# Fitting a nanobody to a PemK-like protein

A binder at this site has to cover nonpolar side chains, satisfy exposed backbone groups and live alongside several positive charges, all within a small area. The target is a PemK-like protein from a Vulcanimicrobiota bacterium, and the binder is a nanobody. Every structure and effect described here is a model's prediction, plausible but untested by experiment.

Target sequence: MTPGSIVVVDWRDALPESGEPSKQRPAVVVGRGDLFHGDFGYLLVVPLTGDAAMCIAEASVEVPPTRENYCSKRCYALSWNVQSVPKRRVRATEARVTAAELKAIRDQIARLVER

Starting nanobody: QVQLQESGGGLVQAGGSLRLSCAVSGSSLSKLNAGWYRQAPGKQREFVASITRGGSTDYRDSVKGRFTISRDNAKNTVYLQMNSLKPEDTAVYYCNAGEGIGNDYFYPEVYWGQGTQVTVSS

Predicted starting complex, target first:
């Protein structure tokens, strides 16, 4: 799982008796490969959504469907919602965003934490 | 093993219509999202249309209003009705399908057909 990969994240632990379903959602890996790989147990990701209402100007990146990204409709990478996730909740896919989309997402994250 | 087979391509004059079909075998279409892509020689494969298992559709802007994607789960088949065809619609058209997650906007695994040629003459 490298920067720009799209992964499936399970955002909820199911309790054995609860009957609660797993919530699986796609996300873009955005963390630096030299920091978030190897034995480190977390990835830094940005959620993908199909809901334009979740977007914030200059803090979301439009991701239209491509052959490589496996999106079935126009999606949005929510840079404002960048977060770490344990690797045990993550399933790899063959899907990727473009290099330009990854750069745009990372640039937005950098601006959000700019001093 | 999920297999997709496109049919219905051919040669048509500008302004004409074609209906493409994508027959799905090895899985029930009712569980799948599906879409159509196209590739002209020397160009990248581009999105044309998609339909979720719940029936929501999306279209490339240049085909909106001219093309209609639909599904018939009983026949395990996806269709692309192409009207008002233009020479720039000439391409190999590919069907894809996969199970969606979340609100059906992402396919963790995707299957592709082998394509059907559409040629629009002026």
């Amino acid at each position: 799982m490298t920067p720009g990969s799209i992964v499936v994240v399970d955002w909820r632990d199911a309790l054995p008796e609860s009957g609660e379903p797993s919530k699986q959602r796609p996300a873009v890996v955005v963390g630096r490969g030299d920091l978030f790989h190897g034995d480190f147990g977390y990835l830094l990701v940005v959620p993908l959504t199909g809901d334009a209402a979740m977007c914030i100007a200059e803090a979301s990146v439009e991701v239209p469907p491509t052959r490589e990204n496996y999106c079935s409709k126009r999606c949005y990478a929510l840079s404002w919602n960048v977060q770490s996730v344990p690797k045990r909740r993550v399933r790899a896919t063959e899907a990727r965003v473009t290099a330009a989309e990854l750069k745009a997402i990372r640039d937005q994250i950098a601006r959000l934490v700019e001093r | 093993q999920v297999q997709l087979q496109e049919s219905g391509g051919g040669l048509v004059q500008a302004g004409g219509s074609l209906r493409l079909s994508c027959a799905v075998s090895g899985s029930s279409l009712s569980k799948l999202n599906a879409g159509w892509y196209r590739q002209a020689p020397g160009k990248q494969r581009e999105f044309v249309a998609s339909i979720t298992r719940g029936g929501s559709t999306d279209y490339r802007d240049s085909v909106k209003g001219r093309f209609t994607i639909s599904r018939d789960n009983a026949k395990n088949t996806v269709y692309l009705q192409m009207n008002s065809l233009k020479p720039e619609d000439t391409a190999v058209y590919y069907c894809n399908a996969g199970e969606g997650i979340g609100n059906d906007y992402f396919y963790p695994e995707v299957y592709w057909g082998q394509g059907t040629q559409v040629t629009v003459s002026s």

Numbering runs sequentially along each chain, not by an antibody scheme. Residues belong to the nanobody unless marked as the target's. Each round starts from the best design so far and is compared with it.

## Round 1: D58E, Y105E, Y107R

Any binding penalty from D58E, Y105E and Y107R?

Prediction: Yes, a large one, so the starting design stays.

The variant has no reliable pose. In CDR3, Tyr105 lies against target Pro26, Leu48, Thr49, Gly50, Lys73 and Cys75, and Tyr107 against target Ser72. Replacing both rings with charges plausibly spoils that packing, though lengthening Asp58 in CDR2 may contribute.

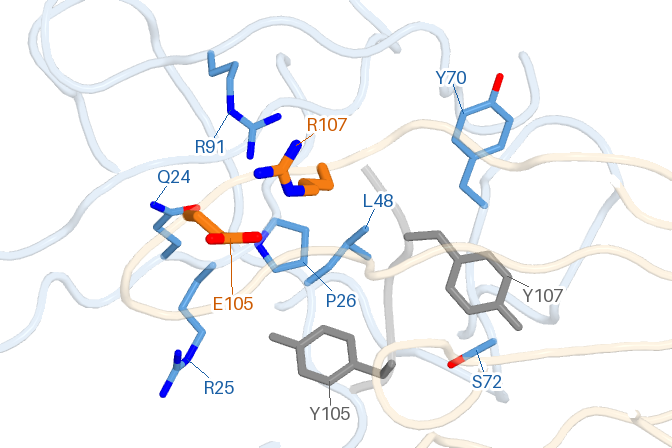
Y105E and Y107R laid onto the earlier pose near target Pro26, Leu48 and Tyr70, with old side chains gray, new ones orange and target residues blue. Only one of the repeated predictions is pictured each time, with dashes for its possible hydrogen bonds; the discussion ignores those that don't recur across predictions.

## Round 2: T52S, R53I, Y105G

If I introduce T52S, R53I and Y105G, does binding go down?

Prediction: Yes, it drops sharply, and the substitutions are discarded.

No dependable pose emerges. In CDR2, Thr52 only grazes target Ser72 and Arg53 has no lasting contact. That makes Gly105 the likeliest cause, since it removes a well-packed side chain and loosens the loop.

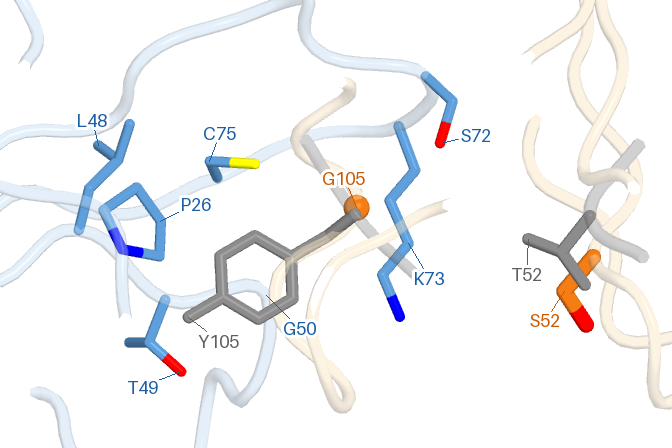
Y105G and T52S with target Pro26, Leu48, Ser72 and Lys73.

## Round 3: G100P, Y105V

What happens to binding if we go with G100P and Y105V?

Prediction: It improves, and both substitutions carry forward.

Val105 keeps the backbone hydrogen bonds to target Ser72 and the packing on target Lys73 and Cys75, but gives up tyrosine's other contacts. Asp58 gains a salt bridge to target Arg74. Like the glycine it replaces, Pro100 makes no steady contact, though it may stiffen CDR3. Neither substitution can be credited alone.

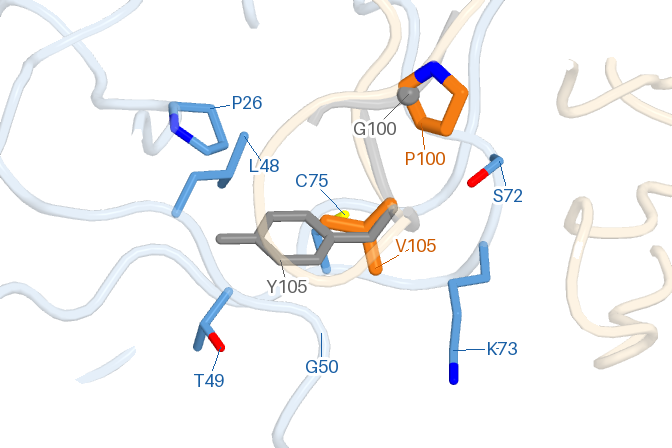
Y105V and G100P with target Leu48, Ser72, Lys73 and Cys75.

## Round 4: T52S, V105L

Do T52S and V105L leave binding intact?

Prediction: No, they impair it, and neither is kept.

Leu105 reaches target Pro26, Leu48 and Thr49, beyond valine's range. However, Ser52 loses threonine's faint touch on target Ser72, and Tyr37, Ser50 and Asp58 lose packing on target Arg67, Ser72 and Lys73, respectively. The local gain may come at the cost of fit elsewhere.

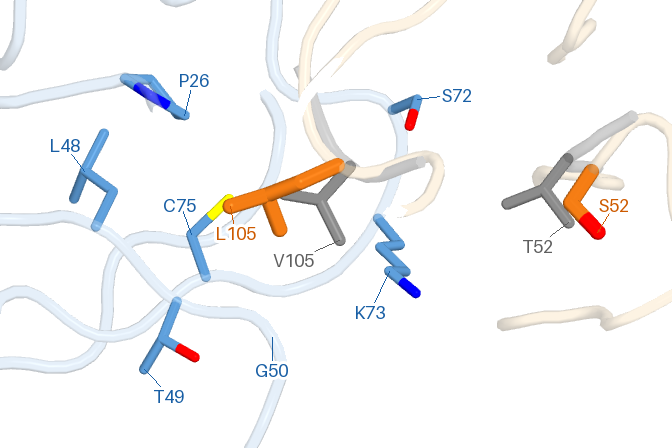
V105L and T52S with target Pro26, Leu48, Thr49 and Ser72.

## Round 5: V110Y

Does the V110Y variant hold on to the target more tightly?

Prediction: Seemingly not; its grip loosens greatly, so Val110 stays.

Both side chains at this late CDR3 position rest on target Tyr70, so the contacts do not explain the loss. Valine's compact, branched shape may suit the loop better.

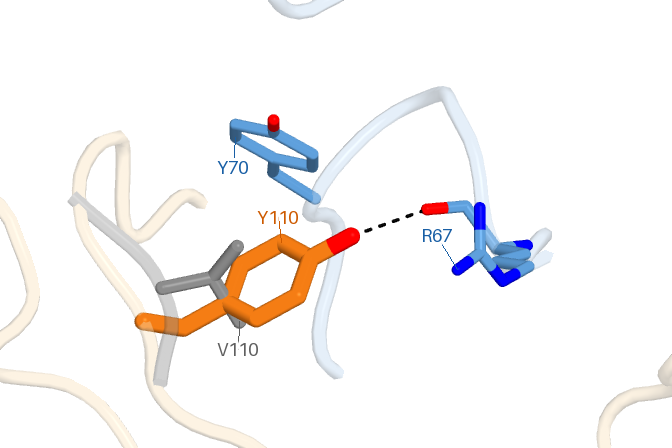
V110Y with target Arg67 and Tyr70.

## Round 6: I101L, Y107P, P108D

Any binding penalty from I101L, Y107P and P108D?

Prediction: Yes, a heavy one, and the set is dropped.

Pro107 loses the backbone hydrogen bond to target Tyr70, consistent with proline having no amide hydrogen. Leu101 keeps target Val8 and Gln24 but releases Arg25 and Pro26, and Asp104 loses its backbone bond to target Ser72. Asp108 trades packing on target Val8 and Thr93 for a salt bridge to target Arg91, which apparently cannot compensate.

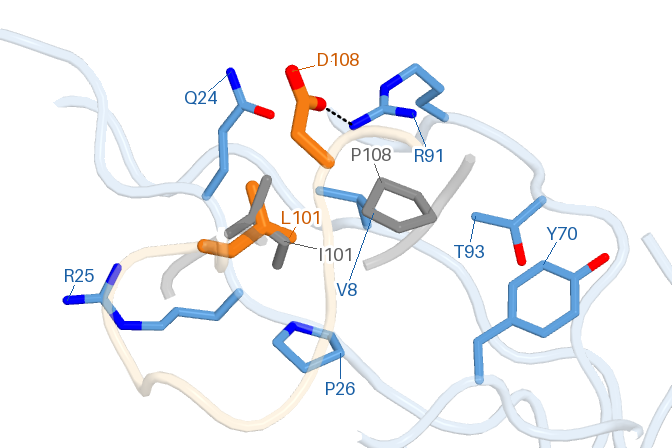
I101L and P108D with target Val8, Arg25, Pro26 and Arg91.

## Round 7: D58N, F106I, V110T

So if I introduce D58N, F106I and V110T, does binding go down?

Prediction: Yes, steeply, and none is retained.

The model cannot place this variant with confidence. Phe106 in CDR3 normally nestles among target Ile6, Pro26, Tyr70, Thr93 and Ala95, a mostly nonpolar hollow that isoleucine may underfill. Asn58 also removes the charge paired with target Arg74, and Thr110 makes a nonpolar contact point polar.

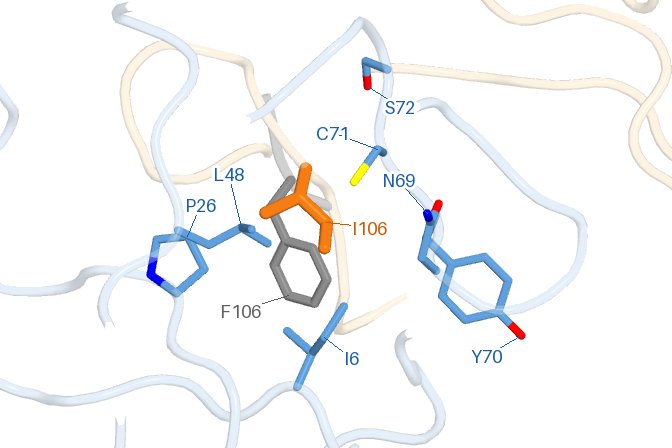
F106I with target Ile6, Pro26 and Tyr70.

## Round 8: S50Y, D104K, V105F

What happens to binding with S50Y, D104K and V105F?

Prediction: It gets much weaker, so Val105 and the other existing residues stay.

All three positions hydrogen-bond to target Ser72 beforehand, and no trustworthy pose remains afterward. Two new rings may crowd that spot, while Lys104 adds positive charge near an already basic surface.

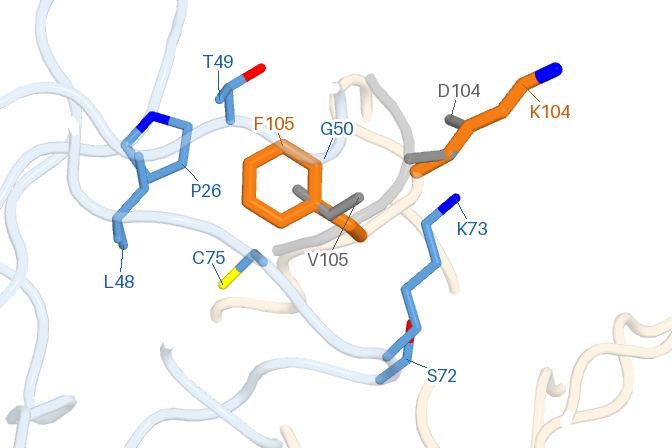
V105F and D104K with target Leu48, Ser72 and Lys73.

## Round 9: I101V, V105Y, P108E

Do I101V, V105Y and P108E leave binding intact?

Prediction: Yes, and they improve it, so all three carry forward.

Tyr105 recovers its broad packing and its hydrogen bond to the backbone of target Leu48. Glu108 forms a salt bridge to target Arg91 and, unlike the shorter aspartate, still packs on target Val8. Val101 releases target Arg25 and Pro26, and Asp58 loses its salt bridge. Because round 6 has a similar trade at position 101 and a similar bridge at 108, its Pro107 now looks more suspect.

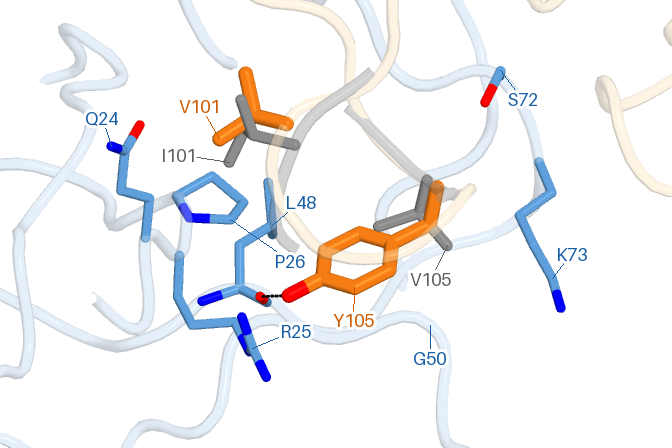
V105Y and I101V with target Gln24, Pro26, Leu48 and Ser72.

## Round 10: G102E, F106V, E108F

Does the variant with G102E, F106V and E108F hold on more tightly?

Prediction: Seemingly not; it is far weaker and is set aside.

No convincing pose is found. Val106 probably leaves much of phenylalanine's hollow empty, and Phe108 cannot form a salt bridge with target Arg91. Gly102 only brushes target Gln24, but its flexibility may matter to the loop.

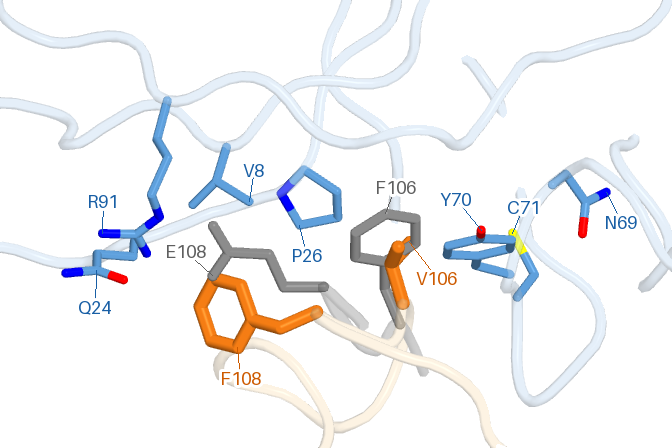
F106V and E108F with target Val8, Pro26, Tyr70 and Arg91.

## Round 11: V101P, Y105H

Any binding penalty from V101P and Y105H?

Prediction: Yes, a severe one, and both are rejected.

The pose becomes uncertain. Histidine is more polar than tyrosine and may fall short of the target Leu48 backbone. Pro101, directly after Pro100, could also bend the loop away from target Val8 and Gln24.

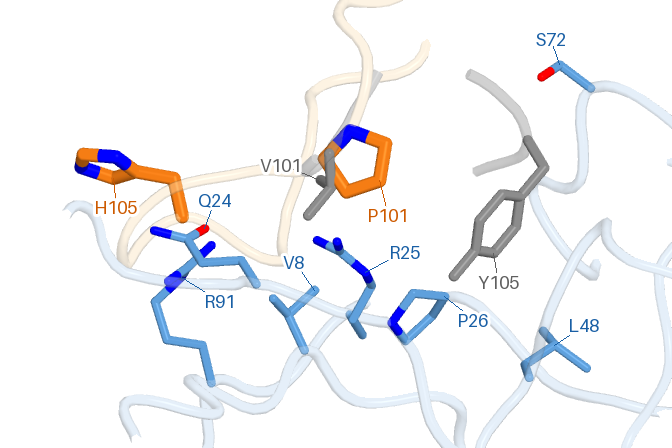
Y105H and V101P laid onto the earlier pose near target Val8, Gln24, Pro26 and Leu48.

## Round 12: F106Y, V110W

If I introduce F106Y and V110W, does binding go down?

Prediction: Yes, it falls a long way, and neither is kept.

Tyr106 hydrogen-bonds to target Thr93 but no longer packs on it or on target Ala95. Trp110 adds target Arg67 to its contact with Tyr70, while Glu108 slips off target Val8. Since a ring at 110 is costly by itself in round 5, the new hydroxyl at 106 need not be the cause.

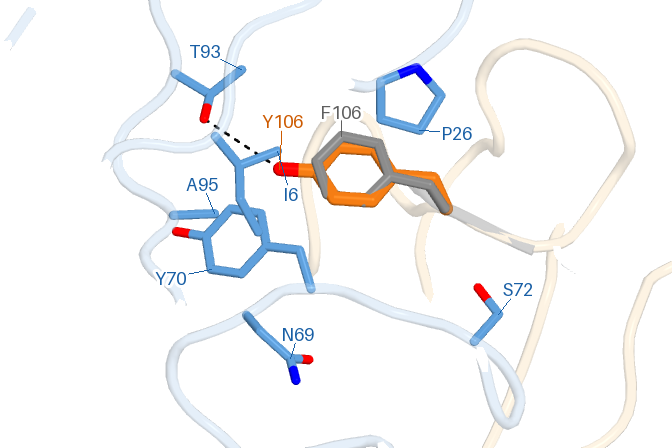
F106Y with target Ile6, Tyr70, Thr93 and Ala95.

## Round 13: N33Y, D104T, F106R

What happens to binding if we go with N33Y, D104T and F106R?

Prediction: It weakens greatly, and the set is discarded.

The model settles on no credible pose. Arg106 would put a charge into the largely nonpolar hollow, a likely cost. Asn33 in CDR1 and the Asp104 backbone both hydrogen-bond to target Ser72, so their replacements may do harm too.

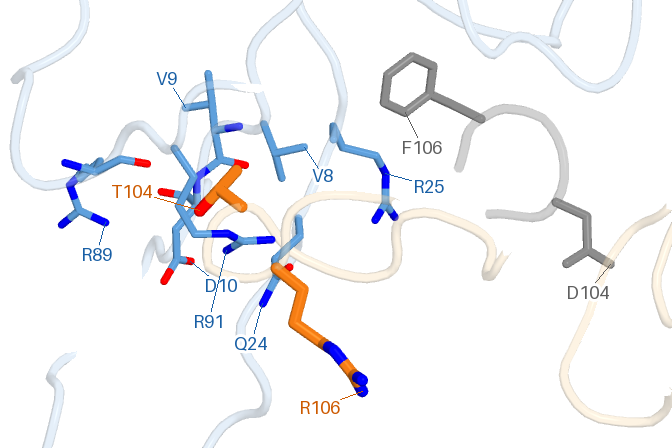
F106R and D104T laid onto the earlier pose near target Val8, Arg25 and Arg91.

## Round 14: S50D, Y107W, E109R

Do S50D, Y107W and E109R leave binding intact?

Prediction: No, they impair it badly, and none carries forward.

Asp50 loses serine's hydrogen bond to the target Ser72 backbone. Asn33 also leaves that residue, and Tyr37 loses its bond to target Thr66. Trp107 keeps the backbone bond to target Tyr70 but sheds its packing, and position 109 only skims that tyrosine with either charge. The polar network around target Ser72 seems easily disturbed.

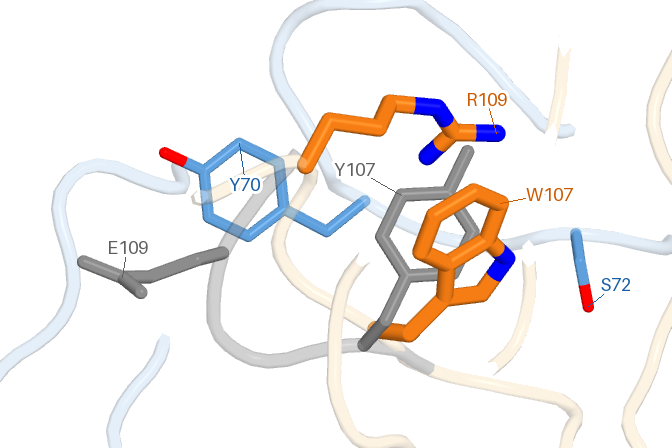
Y107W and E109R with target Tyr70 and Ser72.

## Round 15: D58W, N103D, Y107T

Does the variant with D58W, N103D and Y107T hold on more tightly?

Prediction: Seemingly yes, and it becomes the best design so far.

Asp103 forms a salt bridge to target Arg25, where asparagine has no steady partner. Trp58 exchanges a hydrogen bond to the target Arg74 backbone for packing on target Lys73, whose long carbon chain suits a ring. Thr107 loses tyrosine's packing but preserves the backbone bond to target Tyr70. Their separate contributions are unknown.

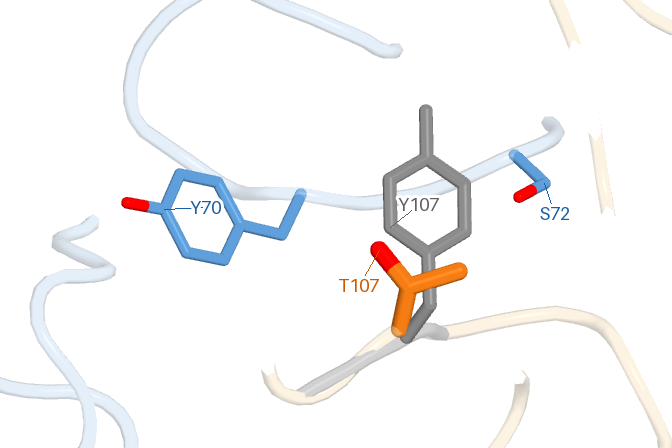
Y107T with target Tyr70 and Ser72.

## Round 16: T107V

Any binding penalty from T107V?

Prediction: None; it is a bonus, and Val107 is kept.

Valine has nearly threonine's shape, with a methyl in place of the hydroxyl. It retains the backbone bond to target Tyr70 and adds packing on that residue. With no other substitution involved, this nonpolar contact is the likely reason for the gain.

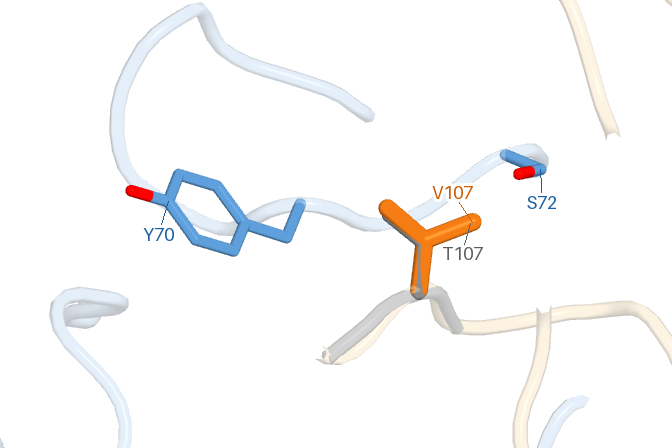
T107V with target Tyr70 and Ser72.

## Round 17: F106W, V107K, V110I

So if I introduce F106W, V107K and V110I, does binding go down?

Prediction: Yes, by a wide margin, and all three are dropped.

Trp106 adds target Val8, Cys71 and a hydrogen bond to the Asn69 backbone, but loses target Ala95. Glu108 comes off target Val8, perhaps displaced by the larger ring. Lys107 forfeits valine's packing on target Tyr70, while Ile110 maintains its own. Extra contacts need not mean a better fit.

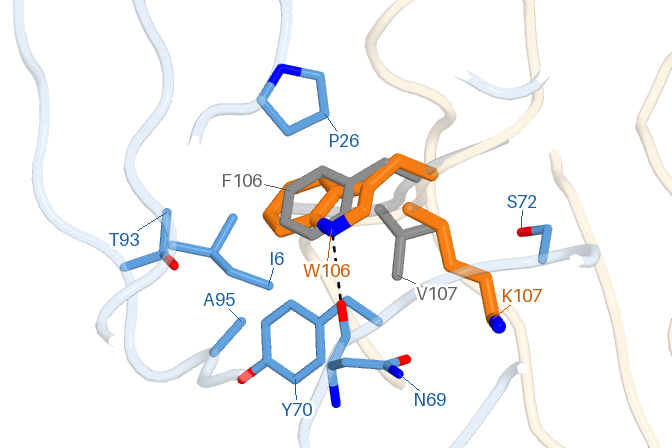
F106W and V107K with target Ile6, Asn69, Tyr70 and Ala95.

## Round 18: N33E, S50T, W58Q

What happens to binding with N33E, S50T and W58Q?

Prediction: It gets weaker, and the set is not adopted.

Glu33 and Thr50 preserve the hydrogen bonds to target Ser72, and Gln58 keeps target Lys73 while bonding to the Arg74 backbone. Yet Tyr105 loses its packing on target Pro26 and Leu48 and its hydrogen bond to the latter. These CDR1 and CDR2 substitutions may shift how CDR3 sits.

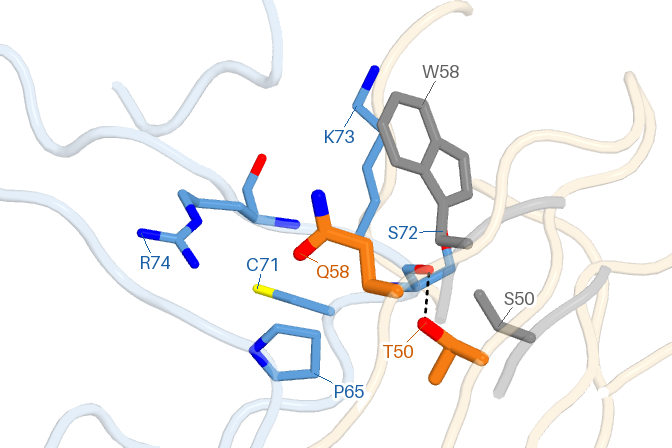
W58Q and S50T with target Ser72, Lys73 and Arg74.

## Round 19: G102Q, F106N, E108V

Do G102Q, F106N and E108V leave binding intact?

Prediction: No, they damage it heavily, and none is kept.

The variant has no well-defined pose. Asn106 is probably too small and polar for phenylalanine's hollow, Val108 gives up the charge that pairs with target Arg91, and Gln102 may restrict the loop.

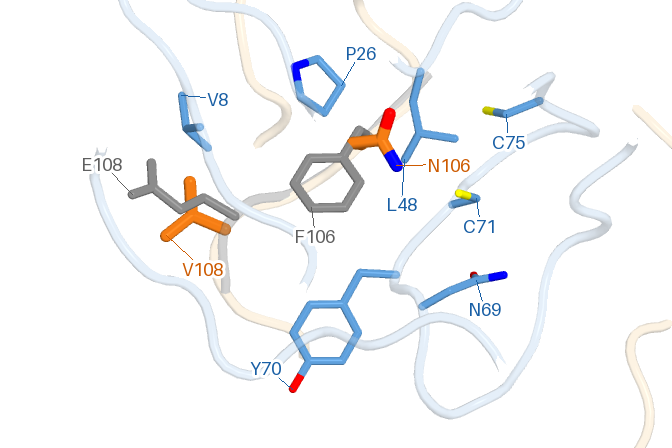
F106N and E108V with target Val8, Pro26 and Tyr70.

## The resulting design

The best design overall comes from round 16 and carries D58W, G100P, I101V, N103D, Y107V and P108E. It is predicted to bind far better than the start, with a confidently modelled interface.

Final nanobody: QVQLQESGGGLVQAGGSLRLSCAVSGSSLSKLNAGWYRQAPGKQREFVASITRGGSTWYRDSVKGRFTISRDNAKNTVYLQMNSLKPEDTAVYYCNAGEPVGDDYFVEEVYWGQGTQVTVSS

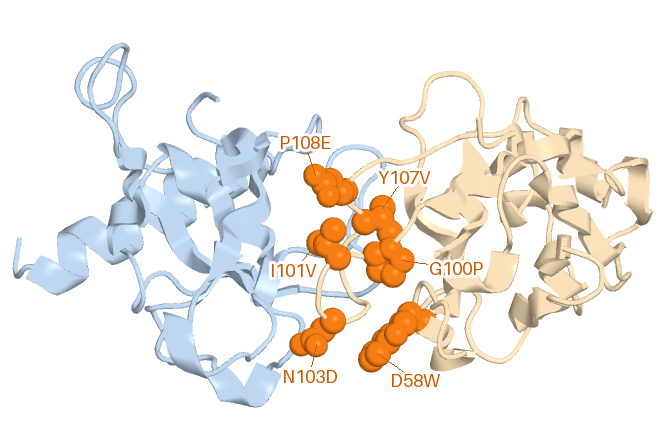
The whole final complex, with the target pale blue, the nanobody pale orange and side chains that differ from the start as orange spheres.

## What this target wants from a binder

The predictions favor an interface centered on CDR3. Tyr105 packs from target Pro26 to Cys75 and hydrogen-bonds to the Leu48 backbone, although valine is workable there alongside Pro100. Phe106 fills the hollow around target Ile6, Pro26 and Tyr70. Every variant replacing it fares much worse, though always with other substitutions present. Backbone bonds from positions 105 and 107 to target Ser72 and Tyr70 hold this stretch in place.

Around that core, the model favors compact nonpolar side chains: Val107 and Val110 on target Tyr70, and Val101 on target Val8. These preferences are clearest at 107 and 110, where single substitutions test them. Glu108 suits target Arg91 while still packing on Val8. Asp103 is less certain, as its salt bridge to target Arg25 is absent from the final interface.

Outside CDR3, the predictions favor small, neutral hydrogen-bonding residues at 33 and 50 beside target Ser72, and accept tryptophan at 58 against target Lys73. Framework residues Tyr37, Arg45, Phe47 and Trp112 cover target Pro65 to Arg67, despite the like charges of Arg45 and target Arg67.

The predictions argue against a ring at 110, proline at 107, charges at positions 105 to 107, and added contacts that unseat Tyr105 or weaken the network around target Ser72.